# Side-chain changes at a nanobody interface with Clostridium pyruvate kinase

The starting design is a 121-residue nanobody that lies against a largely helical surface of Clostridium pyruvate kinase, represented here by a sequence that may be a single domain.

Target: MSEKYIIDRVEGTFAIVENEAGEMQEIPLKNIKGEFKEGDILVKVNEYFEIDVISTLKRKSQIKSDMEDMWRE

Starting nanobody: QVQLVESGGGLVQPGGSLRLSCAASGFTLSDYHLTWVRQAPGKGPEWIATIASTGATAYADSTKGRFTISRDNAKNTLYLQMTSLKPEDTALYYCARVELIRGRGFILPYRGPGTQVTVSS

This is the structural model for those sequences.
Amino acid sequence: MSEKYIIDRVEGTFAIVENEAGEMQEIPLKNIKGEFKEGDILVKVNEYFEIDVISTLKRKSQIKSDMEDMWRE
Amino acid sequence: QVQLVESGGGLVQPGGSLRLSCAASGFTLSDYHLTWVRQAPGKGPEWIATIASTGATAYADSTKGRFTISRDNAKNTLYLQMTSLKPEDTALYYCARVELIRGRGFILPYRGPGTQVTVSS
């Protein structure tokens, strides 16, 4: 079971993320693959982090405003 | 051209079951993330379930394990098996293809016309 991290914000060359215990930590942006936004969920894969698509979609889809934003268009 | 067409809806009594189908054309269904969304009159869209291209699935808490998303890649078709249906499940059910757009995030731009499910005694 892989630990997941919620992106809180970006500061300089680091993403500030919240782990499952609610603790904040820093991840260098160069260690994150692909595009991401605040609120996305990361998972560690070997030496890098990437977006956990299914977890991110579930989280956003359960939030009314985010679901409406994804549905708009 | 990308096209999604839902079917299998209808009028059903509480406690009943239905299987919705979503026929995809113009793309290979297993290459994409796909989702079911429903919308009842006067309400916003409600996410139901997603199946990722990898086959991983996620479900809304509101279905309480009553609904199952699946796909048949040979038929290029997505399914939603619904059981223990309740009046609050009454809605227009859509399937949609998930897109991740740089700068925008996840959006649901390709969807079908929907299939109506009505649960009433």

Numbering is sequential along each chain and follows no antibody scheme. The binder's framework residues Val37, Pro45, Tyr94 and Arg111 gather around target Trp71, while CDR1 and CDR2 meet target Val53, Ile54 and Lys58. CDR3 reaches from the target's Glu35 loop to Leu57 and Met70. All structures and outcomes are computed, and none has been tested experimentally. Each variant alters the baseline, the best binder so far.

## 1. Thr50→Leu and Tyr59→Ser

In CDR2, Thr50 rests against target Ile54, and Tyr59 grazes target Lys58. After both changes, the modelled interface is plausibly as stable as before, and neither is kept. Leu50 additionally reaches target Leu57, but binder Ala58 leaves Lys58, so gains and losses may cancel.

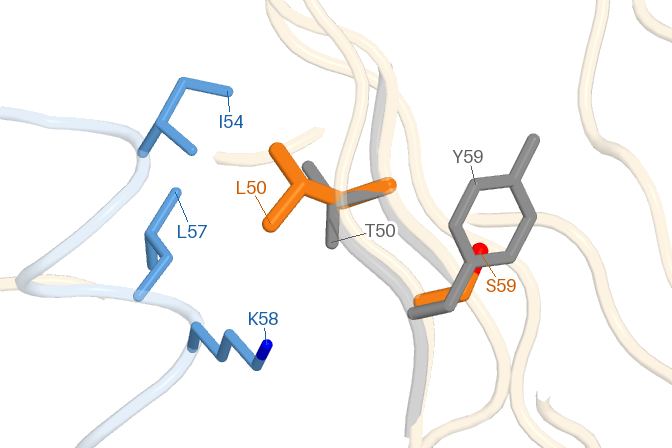
Thr50→Leu and Tyr59→Ser beside target Ile54, Leu57 and Lys58, with old side chains gray, new ones orange and target residues blue. Only one of the repeated predictions is pictured each time, with dashes for its possible hydrogen bonds; the discussion ignores those that don't recur across predictions.

## 2. Arg104→Leu

Arg104 in CDR3 hydrogen-bonds through its backbone to target Lys37, and also bonds to the backbone of target Asp69. The predicted outcome is essentially unchanged affinity, and the baseline stands. Leucine only brushes Lys37, and binder Arg102 loses its salt bridge to target Glu35, suggesting that these polar links are dispensable here.

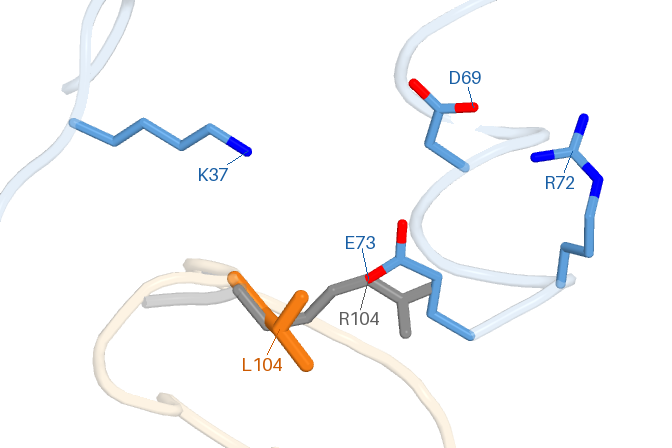
Arg104→Leu near target Lys37, Asp69 and Arg72.

## 3. Arg104→Trp

The same arginine, linking target Lys37 and Asp69, now becomes tryptophan. The variant is predicted to lose much affinity and is discarded. It has no reliable bound structure; since leucine is tolerated, the bulky ring is a likelier cause than the missing charge.

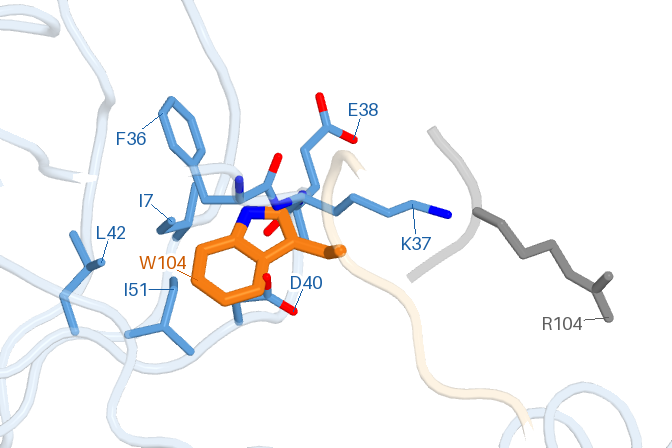
Arg104→Trp superimposed on the baseline pose, near target Phe36, Lys37 and Asp40.

## 4. Ala52→Leu and Val98→Ala

Ala52 in CDR2 contacts target Ile54, and Val98 in CDR3 contacts target Leu57. Affinity is estimated to be far below that of the baseline, which stays. The binder cannot be placed with confidence. Crowding at 52 and lost packing at 98 are both possible, and the pair cannot separate them.

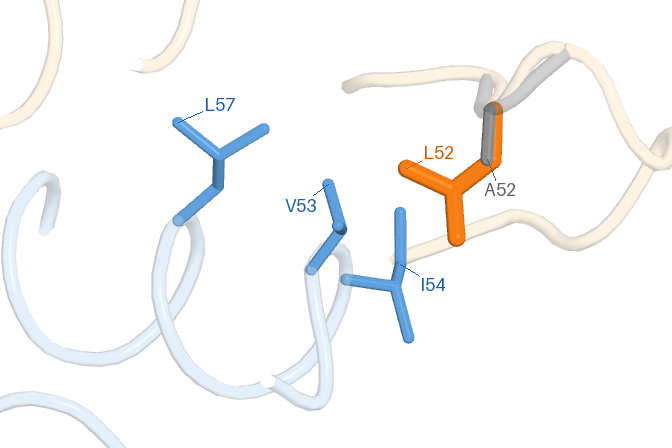
Ala52→Leu laid onto the baseline pose, beside target Val53, Ile54 and Leu57.

## 5. Ala58→Tyr and Arg104→Lys

Ala58 in CDR2 touches target Lys58, while Arg104 bonds to target Lys37 and Asp69. Together the changes weaken predicted affinity and are dropped. Lysine preserves the positive charge, but with the pose uncertain, neither change can be singled out.

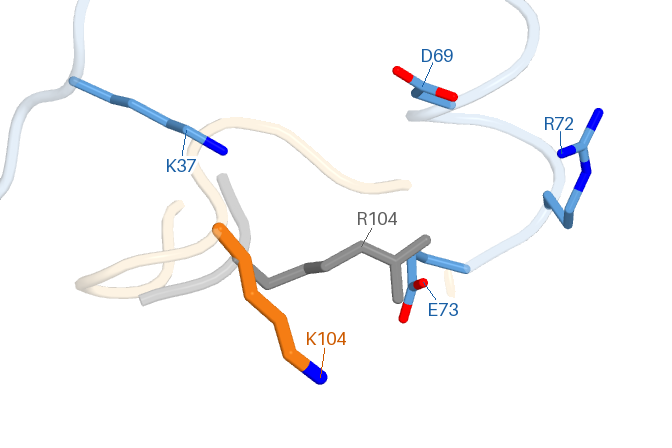
Arg104→Lys near target Lys37, Asp69 and Arg72.

## 6. Leu108→Asn

Leu108 in CDR3 lies against target Met70 and Trp71 and shares a backbone hydrogen bond with Met70. With asparagine, the modelled interface is plausibly much less stable, so leucine stays. No dependable pose emerges; a polar amide probably suits these nonpolar neighbours poorly.

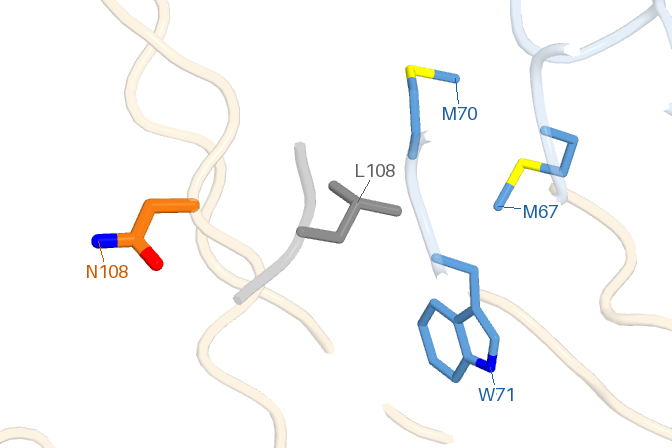
Leu108→Asn overlaid on the baseline pose, with target Met67, Met70 and Trp71.

## 7. Gly103→Pro and Arg104→Phe

Gly103 in CDR3 skims target Lys37, next to the bonds from Arg104 to target Lys37 and Asp69. The predicted outcome is a loss of affinity, and the pair is set aside. The binding geometry is unresolved. Proline may restrict the loop, or phenylalanine may be awkward to accommodate, as tryptophan seems to be.

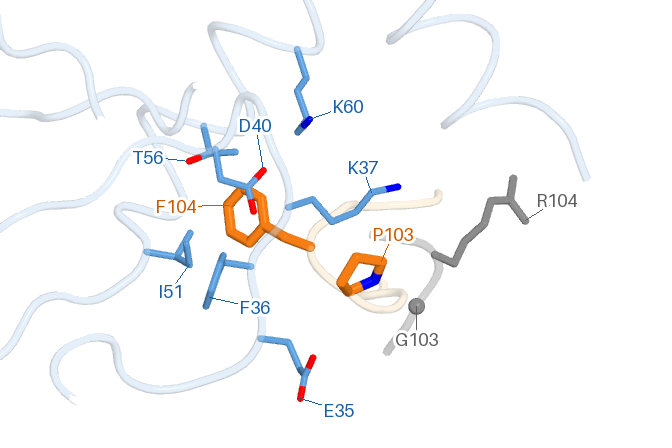
Gly103→Pro and Arg104→Phe laid onto the baseline pose, near target Glu35, Phe36 and Lys37.

## 8. Arg102→Lys and Phe106→Ile

In CDR3, Arg102 forms a salt bridge with target Glu35, and Phe106 sits among target Val53, Thr56, Leu57 and Met70. The variant is predicted to gain affinity and becomes the baseline.

Lys102 touches Glu35 without the bridge, and Ile106 keeps the ring's partners. Binder Tyr59 gains a backbone hydrogen bond to target Lys58, although binder Arg104 loses its bond to target Lys37 and binder Leu108 its packing against Met70. Isoleucine may fit the patch more comfortably, but neither change is tested alone.

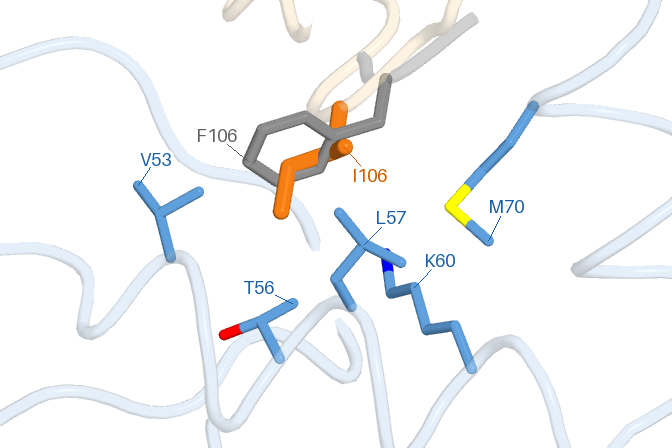
Phe106→Ile among target Val53, Thr56, Leu57 and Met70.

## 9. Ile51→Leu

Ile51 in CDR2 makes no persistent contact with the target. The variant's estimated affinity is close to that of the baseline, which is retained. Leucine makes none either, which probably explains the indifference.

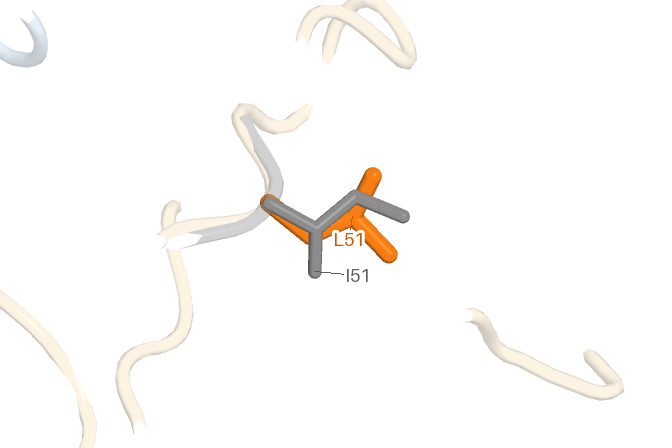
Ile51→Leu, with no target residue near enough to draw.

## 10. Leu108→Phe

Leu108 now packs against target Trp71 and retains its backbone bond to target Met70. The change improves predicted affinity and is carried forward. Phenylalanine preserves that bond and spans target Leu57, Met70 and Trp71, apparently filling hydrophobic space that leucine leaves open. Nearby, binder Ala96 meets Trp71, while binder Val98 eases away from Leu57.

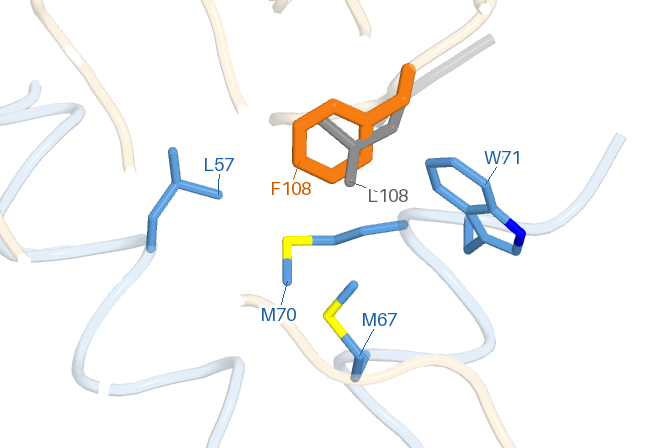
Leu108→Phe beside target Leu57, Met67, Met70 and Trp71.

## 11. Phe108→Val

Valine replaces the ring that bridges target Leu57, Met70 and Trp71. The computed interface is plausibly far less stable, and phenylalanine remains. Valine keeps the backbone bond but packs only against Trp71, which suggests that side-chain reach matters as well as hydrophobicity.

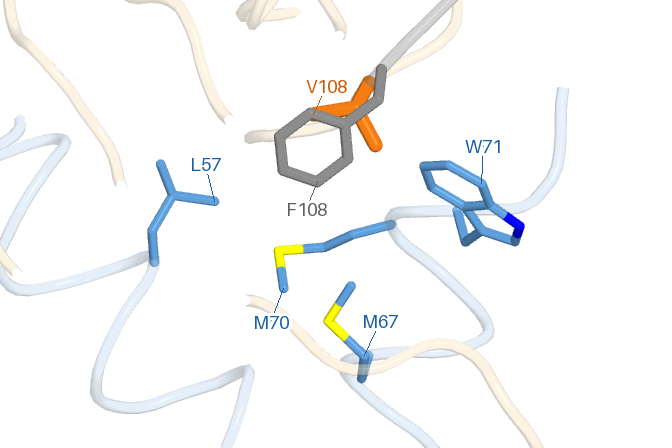
Phe108→Val beside target Leu57, Met67, Met70 and Trp71.

## 12. Ala96→Met

Ala96, at the base of CDR3, touches target Trp71. A loss of affinity is predicted, so alanine is kept. Methionine finds no steady partner, binder Val37 and Pro45 lose target Met67, and Pro45 also loses target Glu68. The longer side chain may disturb the seating of the framework.

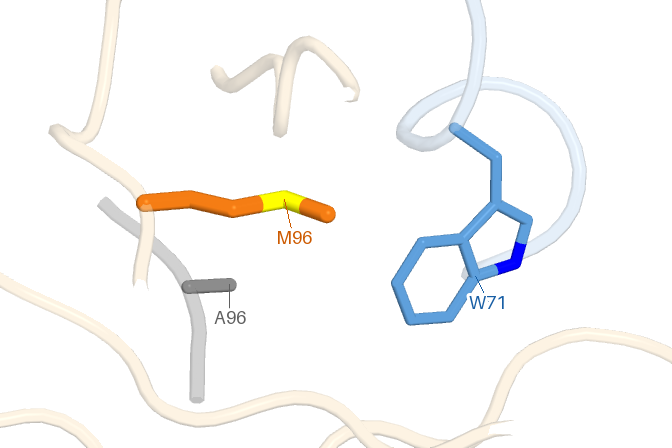
Ala96→Met next to target Trp71.

## 13. Val98→Tyr

Val98 now makes only glancing contact with target Val53 and Leu57. The variant is expected to roughly keep its affinity and is not adopted. Tyrosine packs against Val53 and binder His33 gains target Ile54. These gains may be offset as binder Ala52 leaves Ile54 and binder Asp61 loses a salt bridge to target Lys58.

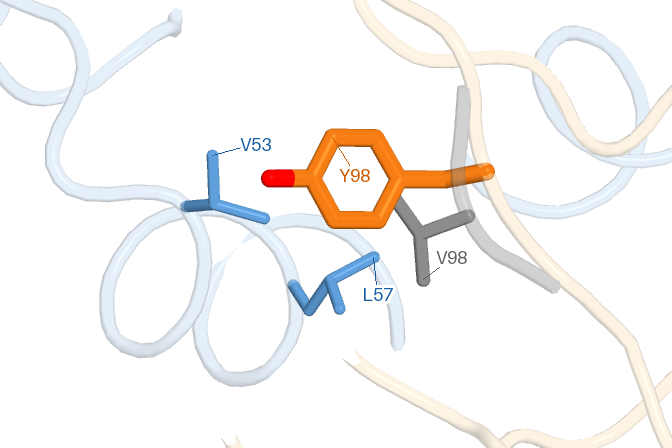
Val98→Tyr beside target Val53 and Leu57.

## 14. Ile106→Asn

Ile106 nestles among target Val53, Thr56, Leu57 and Met70. Estimated affinity falls far below that of the baseline, and isoleucine stays. No trustworthy pose is obtained. Asparagine is similar in size, so the likely cost is placing a polar group in a mostly nonpolar patch.

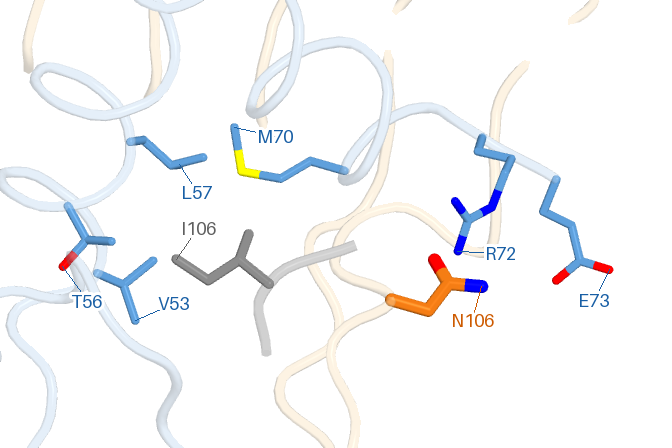
Ile106→Asn superimposed on the baseline pose, among target Val53, Thr56, Leu57 and Met70.

## 15. Leu100→Tyr

Leu100 in CDR3 scarcely reaches target Glu35 and Ile51. The change improves computed affinity and enters the baseline.

Tyrosine packs against target Glu35, Phe36, Asp40 and Ile51, and hydrogen-bonds to Asp40 and the backbone of target Lys37. A ring tipped with a hydroxyl, which can both donate and accept hydrogen bonds, seems well matched to this mixed surface. Binder Arg104 also regains its Lys37 bond and forms a salt bridge with target Asp69, while binder Trp47 reaches target Leu57.

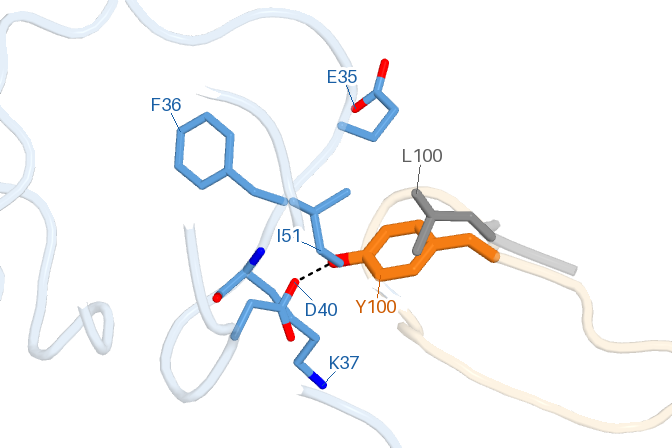
Leu100→Tyr with target Glu35, Phe36, Lys37, Asp40 and Ile51.

## 16. His33→Phe and Thr35→Tyr

In CDR1, His33 lies against target Val53 and Ile54, and Thr35 lightly touches target Leu57. The modelled interface is plausibly much less stable, and both changes are rejected. The pose is uncertain; the larger side chains may crowd the target helix, though either could be responsible.

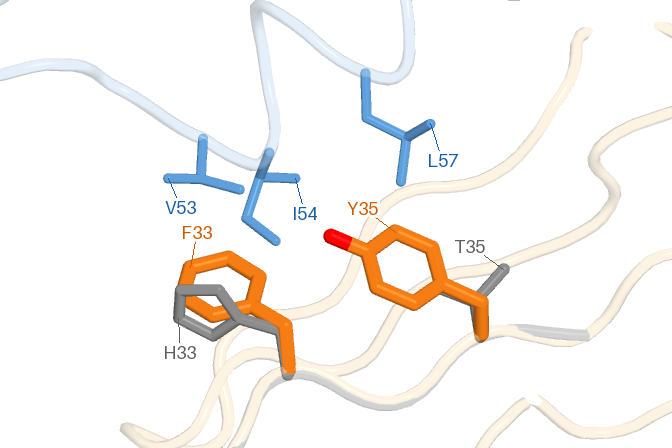
His33→Phe and Thr35→Tyr overlaid on the baseline pose, beside target Val53, Ile54 and Leu57.

## 17. Ala56→Lys

Ala56 in CDR2 has no lasting target contact. The prediction is for little change in affinity, leaving the baseline in place. Lysine also finds no partner and probably remains in solvent.

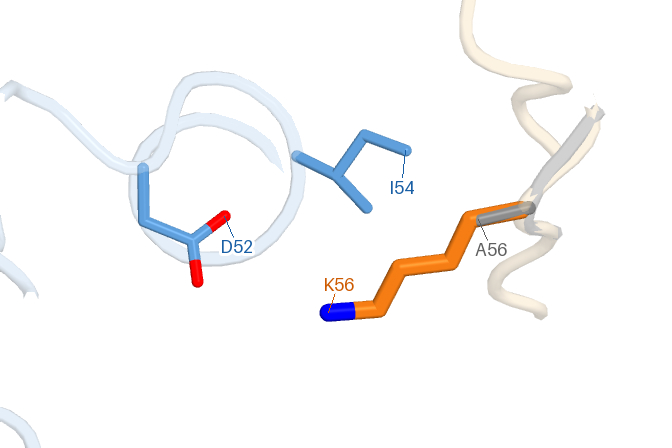
Ala56→Lys near target Asp52 and Ile54.

## 18. Tyr100→Asn

Tyr100 covers target Glu35, Phe36, Asp40 and Ile51 and bonds to target Lys37 and Asp40. The variant is predicted to lose much affinity, so tyrosine is retained. Asparagine reaches only Glu35, touching it and bonding to its backbone. A short polar group apparently cannot replace the ring and its distant hydroxyl.

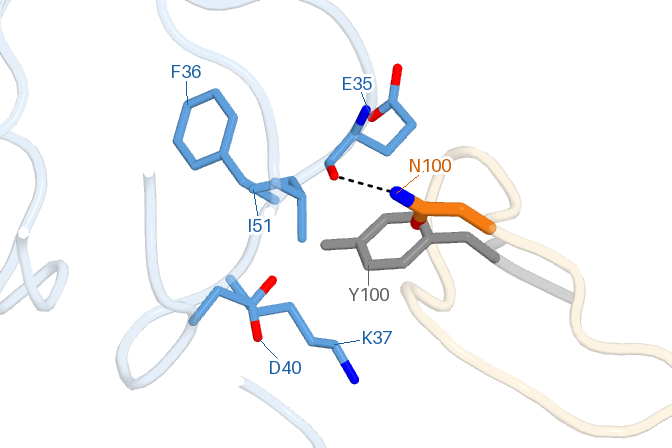
Tyr100→Asn with target Glu35, Phe36, Lys37, Asp40 and Ile51.

## 19. Arg104→Ser and Phe108→Asn

Arg104 engages target Lys37 and Asp69, close to the like charge of target Arg72, while Phe108 rests on target Leu57, Met70 and Trp71. The changes greatly weaken predicted affinity and are discarded. No reliable pose results. The earlier loss with asparagine at 108 implicates that position, although serine may contribute.

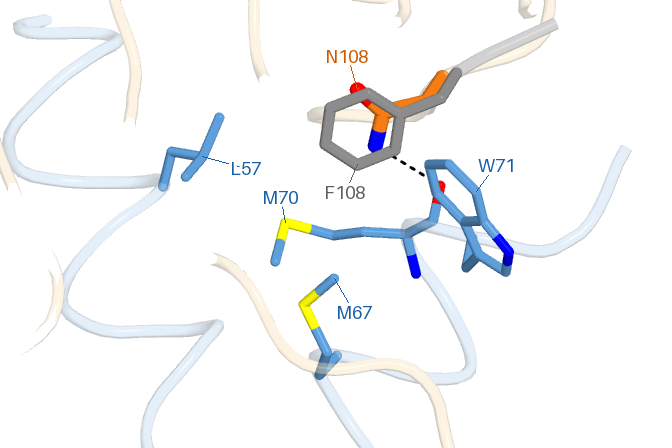
Phe108→Asn beside target Leu57, Met67, Met70 and Trp71.

## The final design and the target's preferences

The best design is variant 15, which carries Leu100→Tyr, Arg102→Lys, Phe106→Ile and Leu108→Phe. It is predicted to bind far better than the starting design, with moderate confidence in the modelled interface.

Final nanobody: QVQLVESGGGLVQPGGSLRLSCAASGFTLSDYHLTWVRQAPGKGPEWIATIASTGATAYADSTKGRFTISRDNAKNTLYLQMTSLKPEDTALYYCARVEYIKGRGIIFPYRGPGTQVTVSS

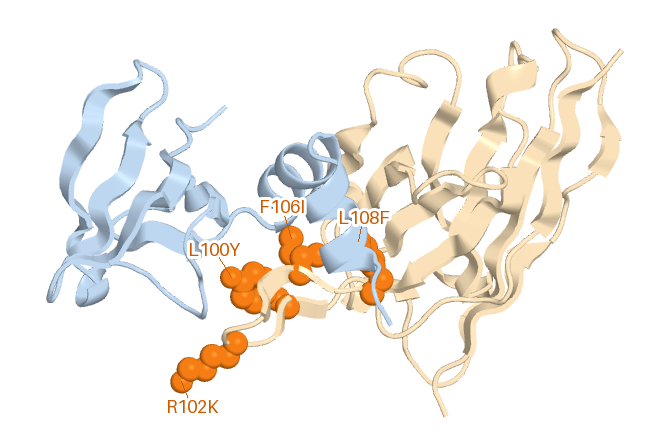
The final complex, with the target pale blue, the binder pale orange and side chains that differ from the start as orange spheres.

The predictions favor an interface carried by binder positions 100, 106 and 108. Position 100 does best with tyrosine, which offers both packing and hydrogen bonds around target Phe36 and Asp40. Position 106 suits a hydrophobic residue such as isoleucine, and position 108 a large nonpolar ring spanning target Leu57, Met70 and Trp71. A small residue at 96 appears to preserve the framework's fit around target Met67 and Trp71.

Binder positions 51 and 56 tolerate the changes tried, and salt bridges from 102 appear dispensable. The predictions argue against asparagine at any of the three main positions, valine at 108, methionine at 96 and tryptophan at 104. Less certainly, because the changes come in pairs, they also disfavor added bulk at binder positions 33, 35 and 52, facing the target helix.